Mutating a minibinder against a Luteimonas RNase A-like domain

The target is an RNase A-like domain-containing protein from Luteimonas.

Target sequence: MSVSSVSAAGWSPAYDALRAQTEQPGPIGTDPPAPVDQVPGGGLEAHEQAGSHLIERHVGKSEQDLVERLQRENISASSSFRDLPSAEHFIAATIAENQGKIDAWVDGKGGNRLVLDGHFDASTGISVKRGESEATDVYSVKLVLERSDKLGIGYRIVTGYPTTP

Starting binder: QRVSAAEIRRAFRRTLKVFAQDEAAQKLLRELYSYFKGGEISEGQARRLLRALQNFDFRELKRILAELRQ

Here is the predicted structure of the unmutated complex.
């Protein structure tokens, strides 16, 4: 059974038909990164329904969108994954790589948020720093989790985005 | 045990960088930093603040801010 390929379809009028046909579309594309293609807890859309703003702010944004966000918000950088399938892949891979740390944190002590990093040979997306007007390719992911019972996995995603290390 | 001001500054810088794209986090951290920079935090609050920053404990950060605003 192949991994998700709901990239463009996830954001189009055809999305509902595709979703009804498969809840788990397979991967489409070339080799690396490996096909870890759905974020635990029902995918990034489930996390969005649970209160994440990852899709709204960090998926499919153009360079201009990122620059405009910096104009509206007092943040130091603005970045985006290329599309939803790409975000699903890189976030799921980051989670899988850090699963031991997540498990220990969910059942252990510490603060209510956990910060994870993922590093990749392929561009994870584009980023614009405050004071600059040009996007650059970046190759890492920052992921922020928060303890939560909403999705049945012990956490929910607060935010996640492509970045430098 | 006394908490170093330098340790707290480093913890603020690190946490602000980690949450660089989260406006709510930026607002919370910057307001806490203003109280810290103004010397308006007790030694006990300073210890709690450093620990909360190091552990990304935003519930505790919000509690400390509420105490400072009273």
């Amino acid at each position: 059974m192949s991994v998700s390929s709901v990239s463009a379809a996830g954001w189009s009028p055809a999305y509902d038909a595709l979703r009804a046909q498969t809840e788990q579309p397979g991967p489409i594309g070339t080799d690396p990164p490996a096909p870890v293609d759905q974020v635990p807890g029902g995918g990034l859309e489930a996390h969005e329904q649970a209160g994440s703003h990852l899709i709204e702010r960090h998926v499919g944004k153009s360079e201009q969108d990122l620059v405009e966000r910096l104009q509206r918000e007092n943040i130091s950088a603005s970045s985006s994954f290329r599309d939803l399938p790409s975000a699903e892949h890189f976030i799921a891979a980051t989670i899988a790589e850090n699963q031991g740390k997540i498990d220990a944190w969910v059942d252990g002590k510490g603060g209510n948020r956990l910060v994870l990093d993922g590093h990749f040979d392929a561009s994870t997306g584009i980023s614009v720093k405050r004071g600059e007007s040009e996007a650059t390719d970046v190759y890492s992911v920052k992921l922020v989790l928060e303890r939560s019972d909403k999705l049945g996995i012990g956490y929910r995603i607060v935010t996640g985005y492509p970045t430098t290390p | 045990q006394r908490v170093s001001a330098a340790e707290i500054r480093r913890a603020f810088r690190r946490t602000l960088k980690v949450f660089a794209q989260d406006e709510a986090a930026q607002k919370l951290l910057r307001e806490l930093y203003s109280y810290f920079k103004g010397g308006e935090i007790s030694e006990g609050q300073a210890r709690r603040l450093l620990r909360a920053l190091q552990n990304f404990d935003f519930r505790e950060l919000k509690r400390i801010l509420a105490e400072l605003r009273q």

All structures and binding effects here are computed predictions, not laboratory measurements.

Problem: Binder loop residue Gln21 rests against the target's His58, Ala77, Ser78 and Tyr161 and hydrogen-bonds to Arg69 and Ser79. With the starting design as the baseline, is Gln21His predicted to weaken binding?

Solution: Yes, the variant is a weaker binder in the prediction. The binder sits differently, and His21 makes no lasting target contact. A rigid ring probably cannot reproduce the hydrogen bonds of glutamine's flexible amide.

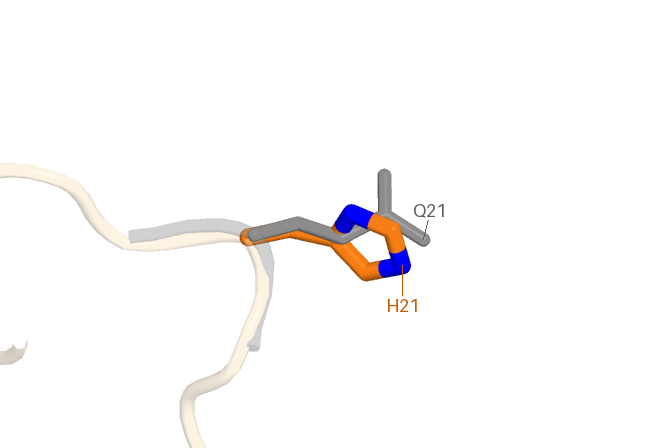
Gln21His with the two designs overlaid and no target residue near enough to draw; close-ups show old side chains in gray, new ones in orange and target residues in blue. Throughout, dashed lines are the polar contacts of just the one model drawn; the text follows the consensus of the predictions, so the two can differ.

Problem: Phe19, in the binder's first helix, lies against the target's Arg113, Val115 and Val144. Is Phe19Tyr likely to make the binder stickier?

Solution: No, likely less sticky. Tyr19 hydrogen-bonds to Arg113 but gives up the packing. Binder residues Lys17 and Asn55 gain contacts, while Asp57 and Phe58 lose theirs with target residues 111 to 113. In this baseline, accommodating the hydroxyl seems to cost more than it returns.

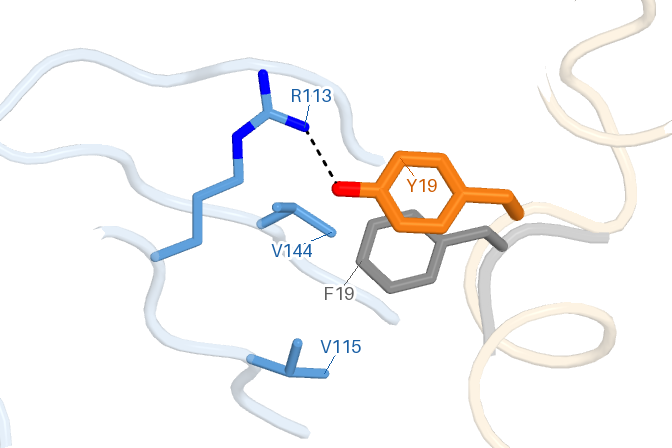
Phe19Tyr with target Arg113, Val115 and Val144.

Problem: Glu23, in the binder's second helix, touches the target's like-charged Glu73 and hydrogen-bonds to the Asn74 backbone. Does Glu23Asn make the modelled association less stable?

Solution: No, the modelled association becomes more stable, and this variant becomes the baseline. Asn23 still touches Glu73, though without the Asn74 hydrogen bond, and binder Arg30 now leans on Asn74. Removing repulsion between two negative charges probably explains the gain.

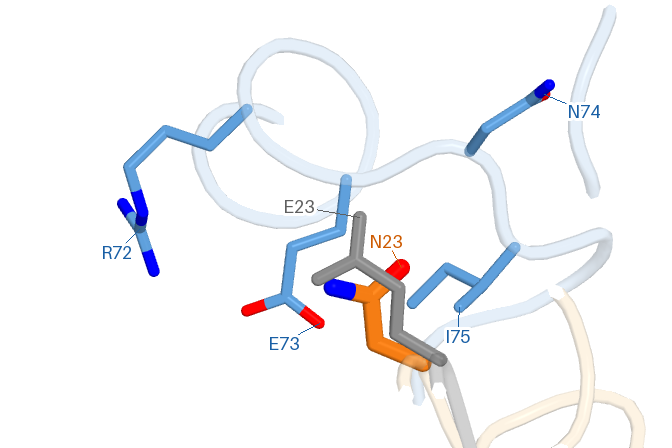
Glu23Asn with target Arg72, Glu73, Asn74 and Ile75.

Problem: Binder Phe19 lies on the target's Arg113, Val115 and Val144. Would Phe19Glu be expected to make a weaker binder?

Solution: Yes, a much weaker one is predicted. No reliable binding arrangement emerges. A charged carboxylate is probably a poor partner for two valines, even with an arginine nearby.

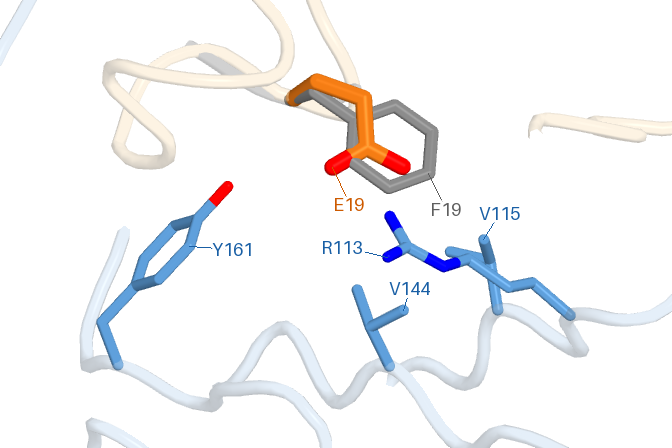
Phe19Glu overlaid on the baseline's pose, with target Arg113, Val115, Val144 and Tyr161.

Problem: Is Phe19Ile, which offers the same three target residues a branched hydrocarbon, likely to make the binder stickier?

Solution: No, likely far less sticky. The binder's placement is again uncertain. Hydrophobic character alone appears insufficient, perhaps because isoleucine lacks the ring's reach and flat face.

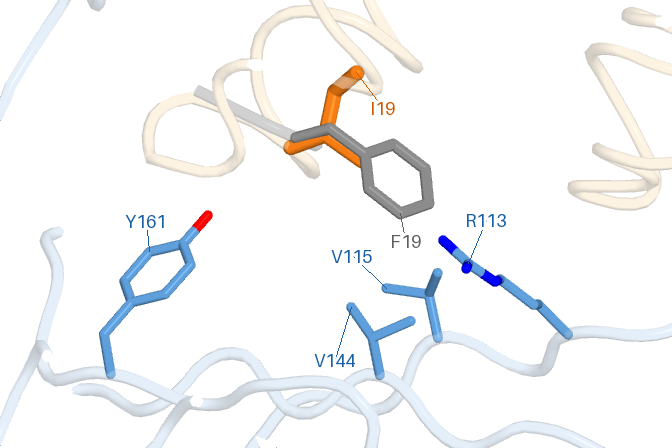
Phe19Ile with target Arg113, Val115, Val144 and Tyr161.

Problem: Leucine branches farther from the backbone than isoleucine. Does Phe19Leu, facing that same target patch, make the computed association less stable?

Solution: Yes, the computed association is far less stable, with no dependable pose. Together, these substitutions suggest that the position needs an aromatic ring.

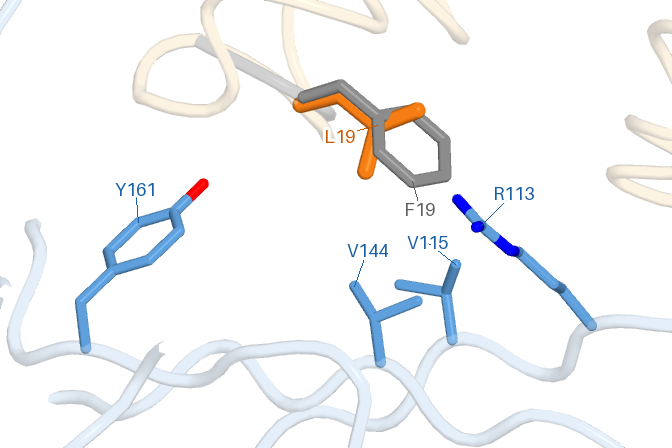
Phe19Leu with target Arg113, Val115, Val144 and Tyr161.

Problem: Gln26, in the binder's second helix, only grazes the target's Asn74 and Ile75. Is Gln26Arg predicted to weaken binding?

Solution: Yes, predicted binding is weaker. Arg26 settles against Ile75, and binder Asn23 gains a hydrogen bond to the Asn74 backbone. However, binder Phe19 loses its packing on Arg113 and Val115, and Asp57 leaves Gly111. The longer side chain may improve one edge of the interface by pulling another away.

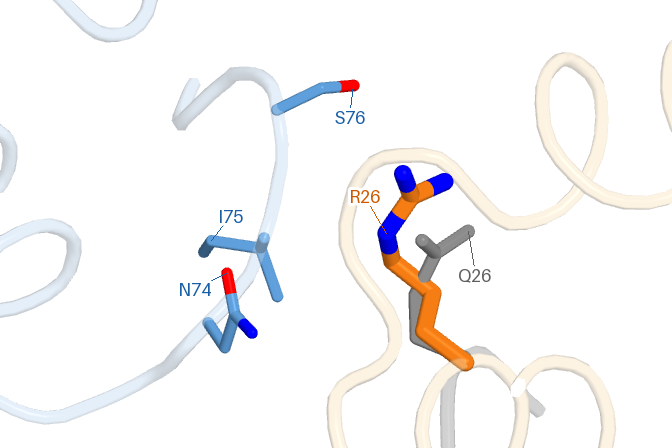
Gln26Arg with target Asn74, Ile75 and Ser76.

Problem: Binder Gln21 combines packing with hydrogen bonds to the target's Arg69 and Ser79. Is Gln21Leu likely to make the binder stickier?

Solution: No, likely less sticky. The binder shifts, and Leu21 finds no consistent partner. Leucine cannot form side-chain hydrogen bonds, so the link to Ser79 is the probable missing piece.

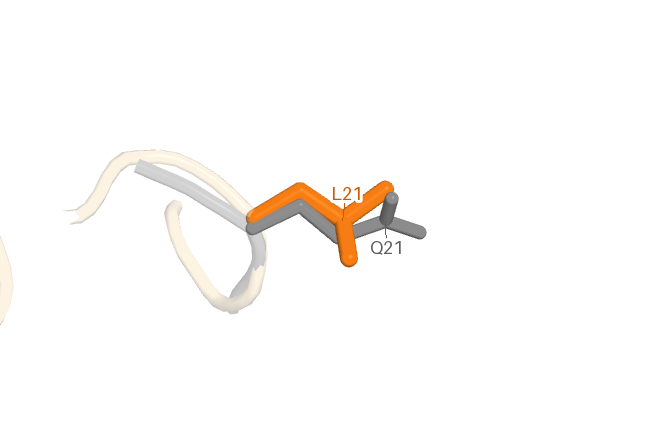
Gln21Leu with the two designs overlaid and no target residue near enough to draw.

Problem: Asp57, in the loop just before the binder's fourth helix, touches the target's Gly111. Does Asp57Thr make the modelled association less stable?

Solution: Yes, much less stable in the model. Thr57 has no persistent target contact, binder Phe58 and Arg59 lose their links to Asn112, and Phe19 loses its packing on Arg113. Aspartate may help position this whole stretch of the binder.

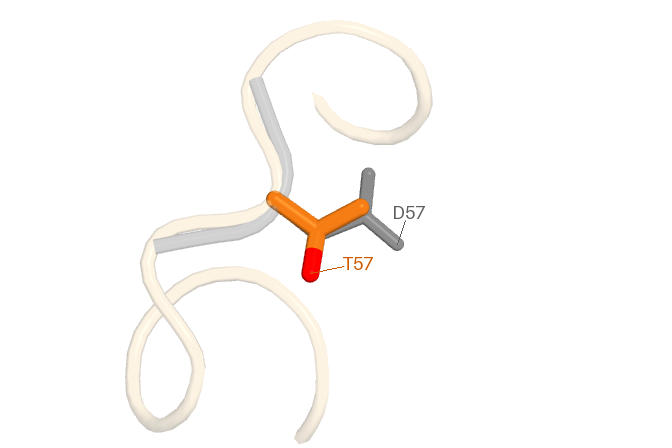
Asp57Thr with the two designs overlaid and no target residue near enough to draw.

Problem: Phe58, in the binder's fourth helix, rests on the target's Arg113 and hydrogen-bonds through its backbone to Asn112. Would Phe58Trp be expected to make a weaker binder?

Solution: Not weaker; predicted binding is stronger, in fact, and the mutation joins the baseline. Trp58 keeps both interactions, although binder Phe19 loses contact with Val115 and Arg59 with Asn112. The contacts alone do not explain the gain, but the larger ring may make a better surface for the arginine.

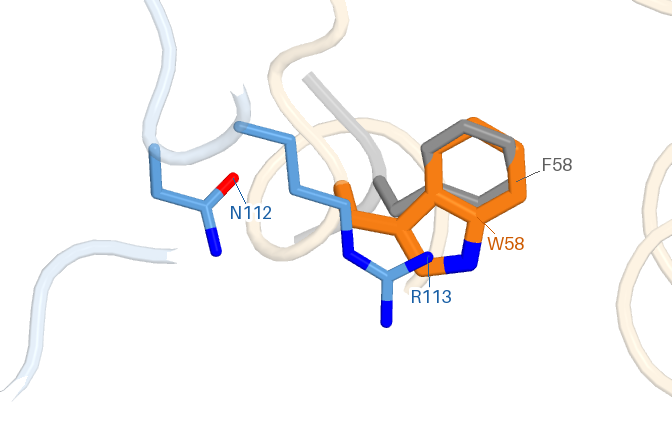
Phe58Trp with target Asn112 and Arg113.

Problem: In the baseline carrying Asn23 and Trp58, binder Phe19 packs only against the target's Val144. Is Phe19Tyr likely to make this binder stickier?

Solution: Yes, likely far stickier, and the variant becomes the baseline. Tyr19 hydrogen-bonds to Arg113, binder Asn55 forms a backbone hydrogen bond with Gly111, and Arg59 returns to Asn112, while Arg30 stops packing on Asn74. The same mutation hurt earlier, but here Phe19 has less packing to surrender and positions 57 and 58 keep their contacts. The changed background probably explains the reversal, though the parts played by Asn23 and Trp58 cannot be separated.

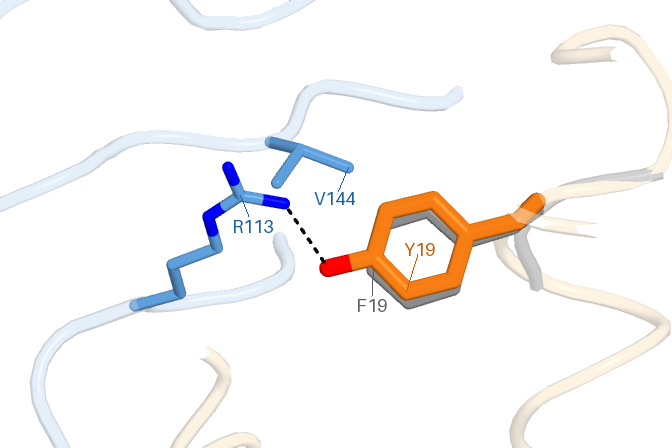
Phe19Tyr with target Arg113 and Val144.

Problem: Binder loop residue Phe56 lies against the target's Arg113 and Val115 and shares a backbone hydrogen bond with Arg113. Does Phe56Ile make the computed association less stable?

Solution: Yes, the computed stability falls sharply. Ile56 keeps the same partners and hydrogen bond, so the contacts leave the drop unexplained. The smaller side chain may cover this surface less fully or support the binder's fold less well.

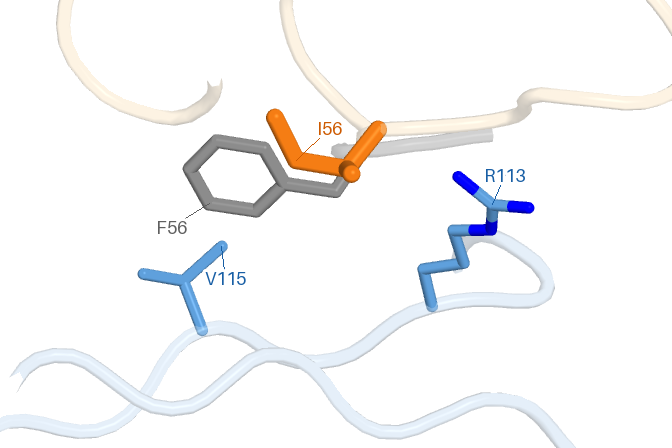
Phe56Ile with target Arg113 and Val115.

Problem: Binder Gln21 still reaches the target's His58, Arg69, residues 77 to 79 and Tyr161. Is Gln21Lys predicted to weaken binding?

Solution: Yes, predicted binding is much weaker. The binder takes another position, with no steady contact from Lys21. Lysine is long enough but cannot both donate and accept hydrogen bonds as an amide does, and its positive charge may be unwelcome near Arg69.

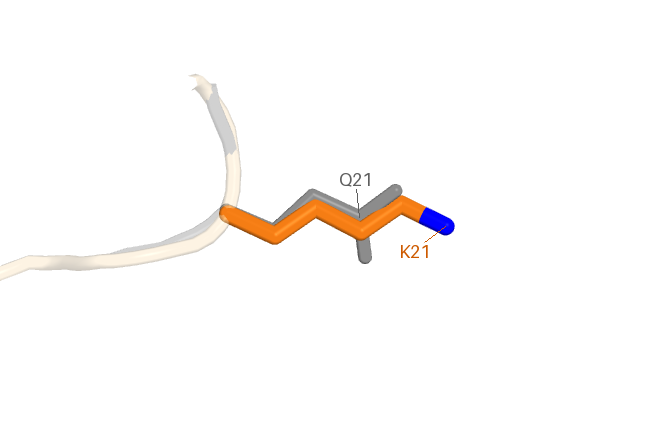
Gln21Lys with the two designs overlaid and no target residue near enough to draw.

Problem: Binder Asp57 sits against the target's Gly111. Is the smaller side chain of Asp57Ser likely to make the binder stickier?

Solution: No, likely less sticky. Ser57 merely brushes Gly111 and Asn112. Binder Asn55 loses its backbone bond to Gly111, although Arg30 regains packing on Asn74. As with threonine, a hydroxyl seems unable to hold the loop as aspartate does.

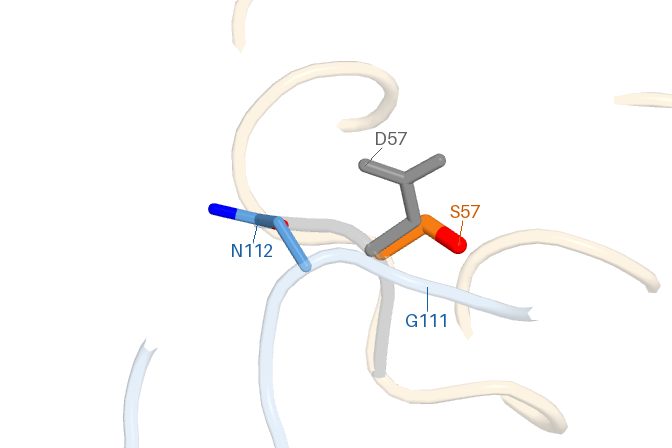
Asp57Ser with target Gly111 and Asn112.

Problem: Does Asp57His, which puts a ring where the binder touches the target's Gly111, make the modelled association less stable?

Solution: Yes, far less stable in the model. His57 keeps the Gly111 contact and adds a hydrogen bond to Asn112, and binder Arg30 packs on Asn74, but Asn55 again loses its bond to Gly111. All three replacements remove a negative charge, which may steady the start of the fourth helix or complement the target's Arg113.

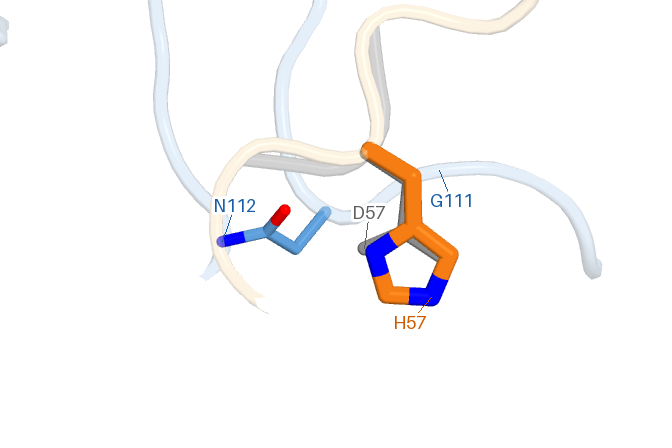
Asp57His with target Gly111 and Asn112.

Problem: Gln21Asn keeps the binder's amide, which hydrogen-bonds to the target's Ser79, but shortens the side chain by one carbon. Would this be expected to make a weaker binder?

Solution: Yes, a far weaker one is predicted. The pose changes, and Asn21 holds no regular contact. The site apparently needs both the amide and glutamine's reach.

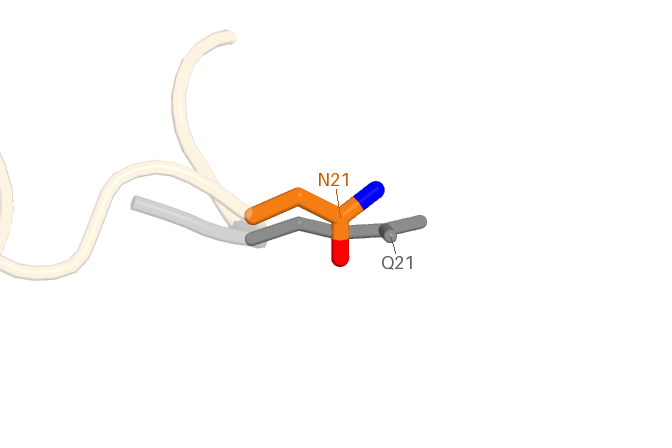
Gln21Asn with the two designs overlaid and no target residue near enough to draw.

The best design carries Phe19Tyr, Glu23Asn and Phe58Trp. It is predicted to bind far better than the starting design, and its interface is modelled with confidence.

Final binder: QRVSAAEIRRAFRRTLKVYAQDNAAQKLLRELYSYFKGGEISEGQARRLLRALQNFDWRELKRILAELRQ

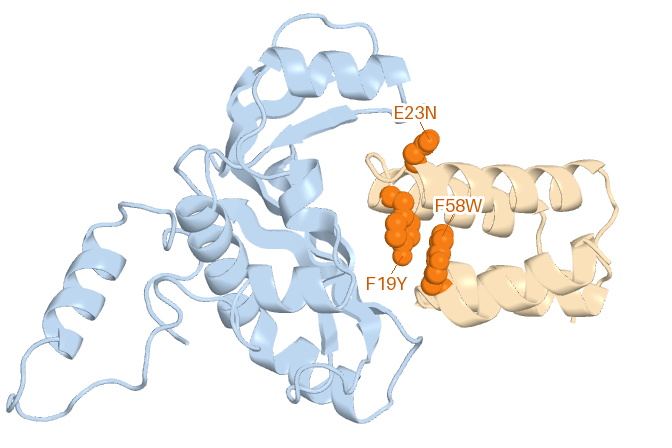
The final complex, with the target in pale blue, the binder in pale orange and the mutated side chains as orange spheres.

Against this target, the predictions favor glutamine at binder position 21, where it packs among the target's His58, Ala77, Ser78 and Tyr161 and hydrogen-bonds to Arg69 and Ser79. Every replacement tried changes the pose. Nearby, the backbones of binder Val18 and Ala20 bond to Tyr161 and Ser76, and position 23 does better with neutral asparagine than with glutamate beside the target's Glu73.

Around the target's Arg113 and Val115, the predictions favor aromatic binder residues: phenylalanine at 56, tryptophan at 58 and a ring at 19, where tyrosine wins only in the background with Asn23 and Trp58. Aspartate is preferred at 57, amid the binder backbone bonds to target residues 111 to 113. The changes to avoid are non-aromatic residues at 19, isoleucine at 56, loss of the aspartate at 57, and arginine at 26, whose new contact comes with losses elsewhere.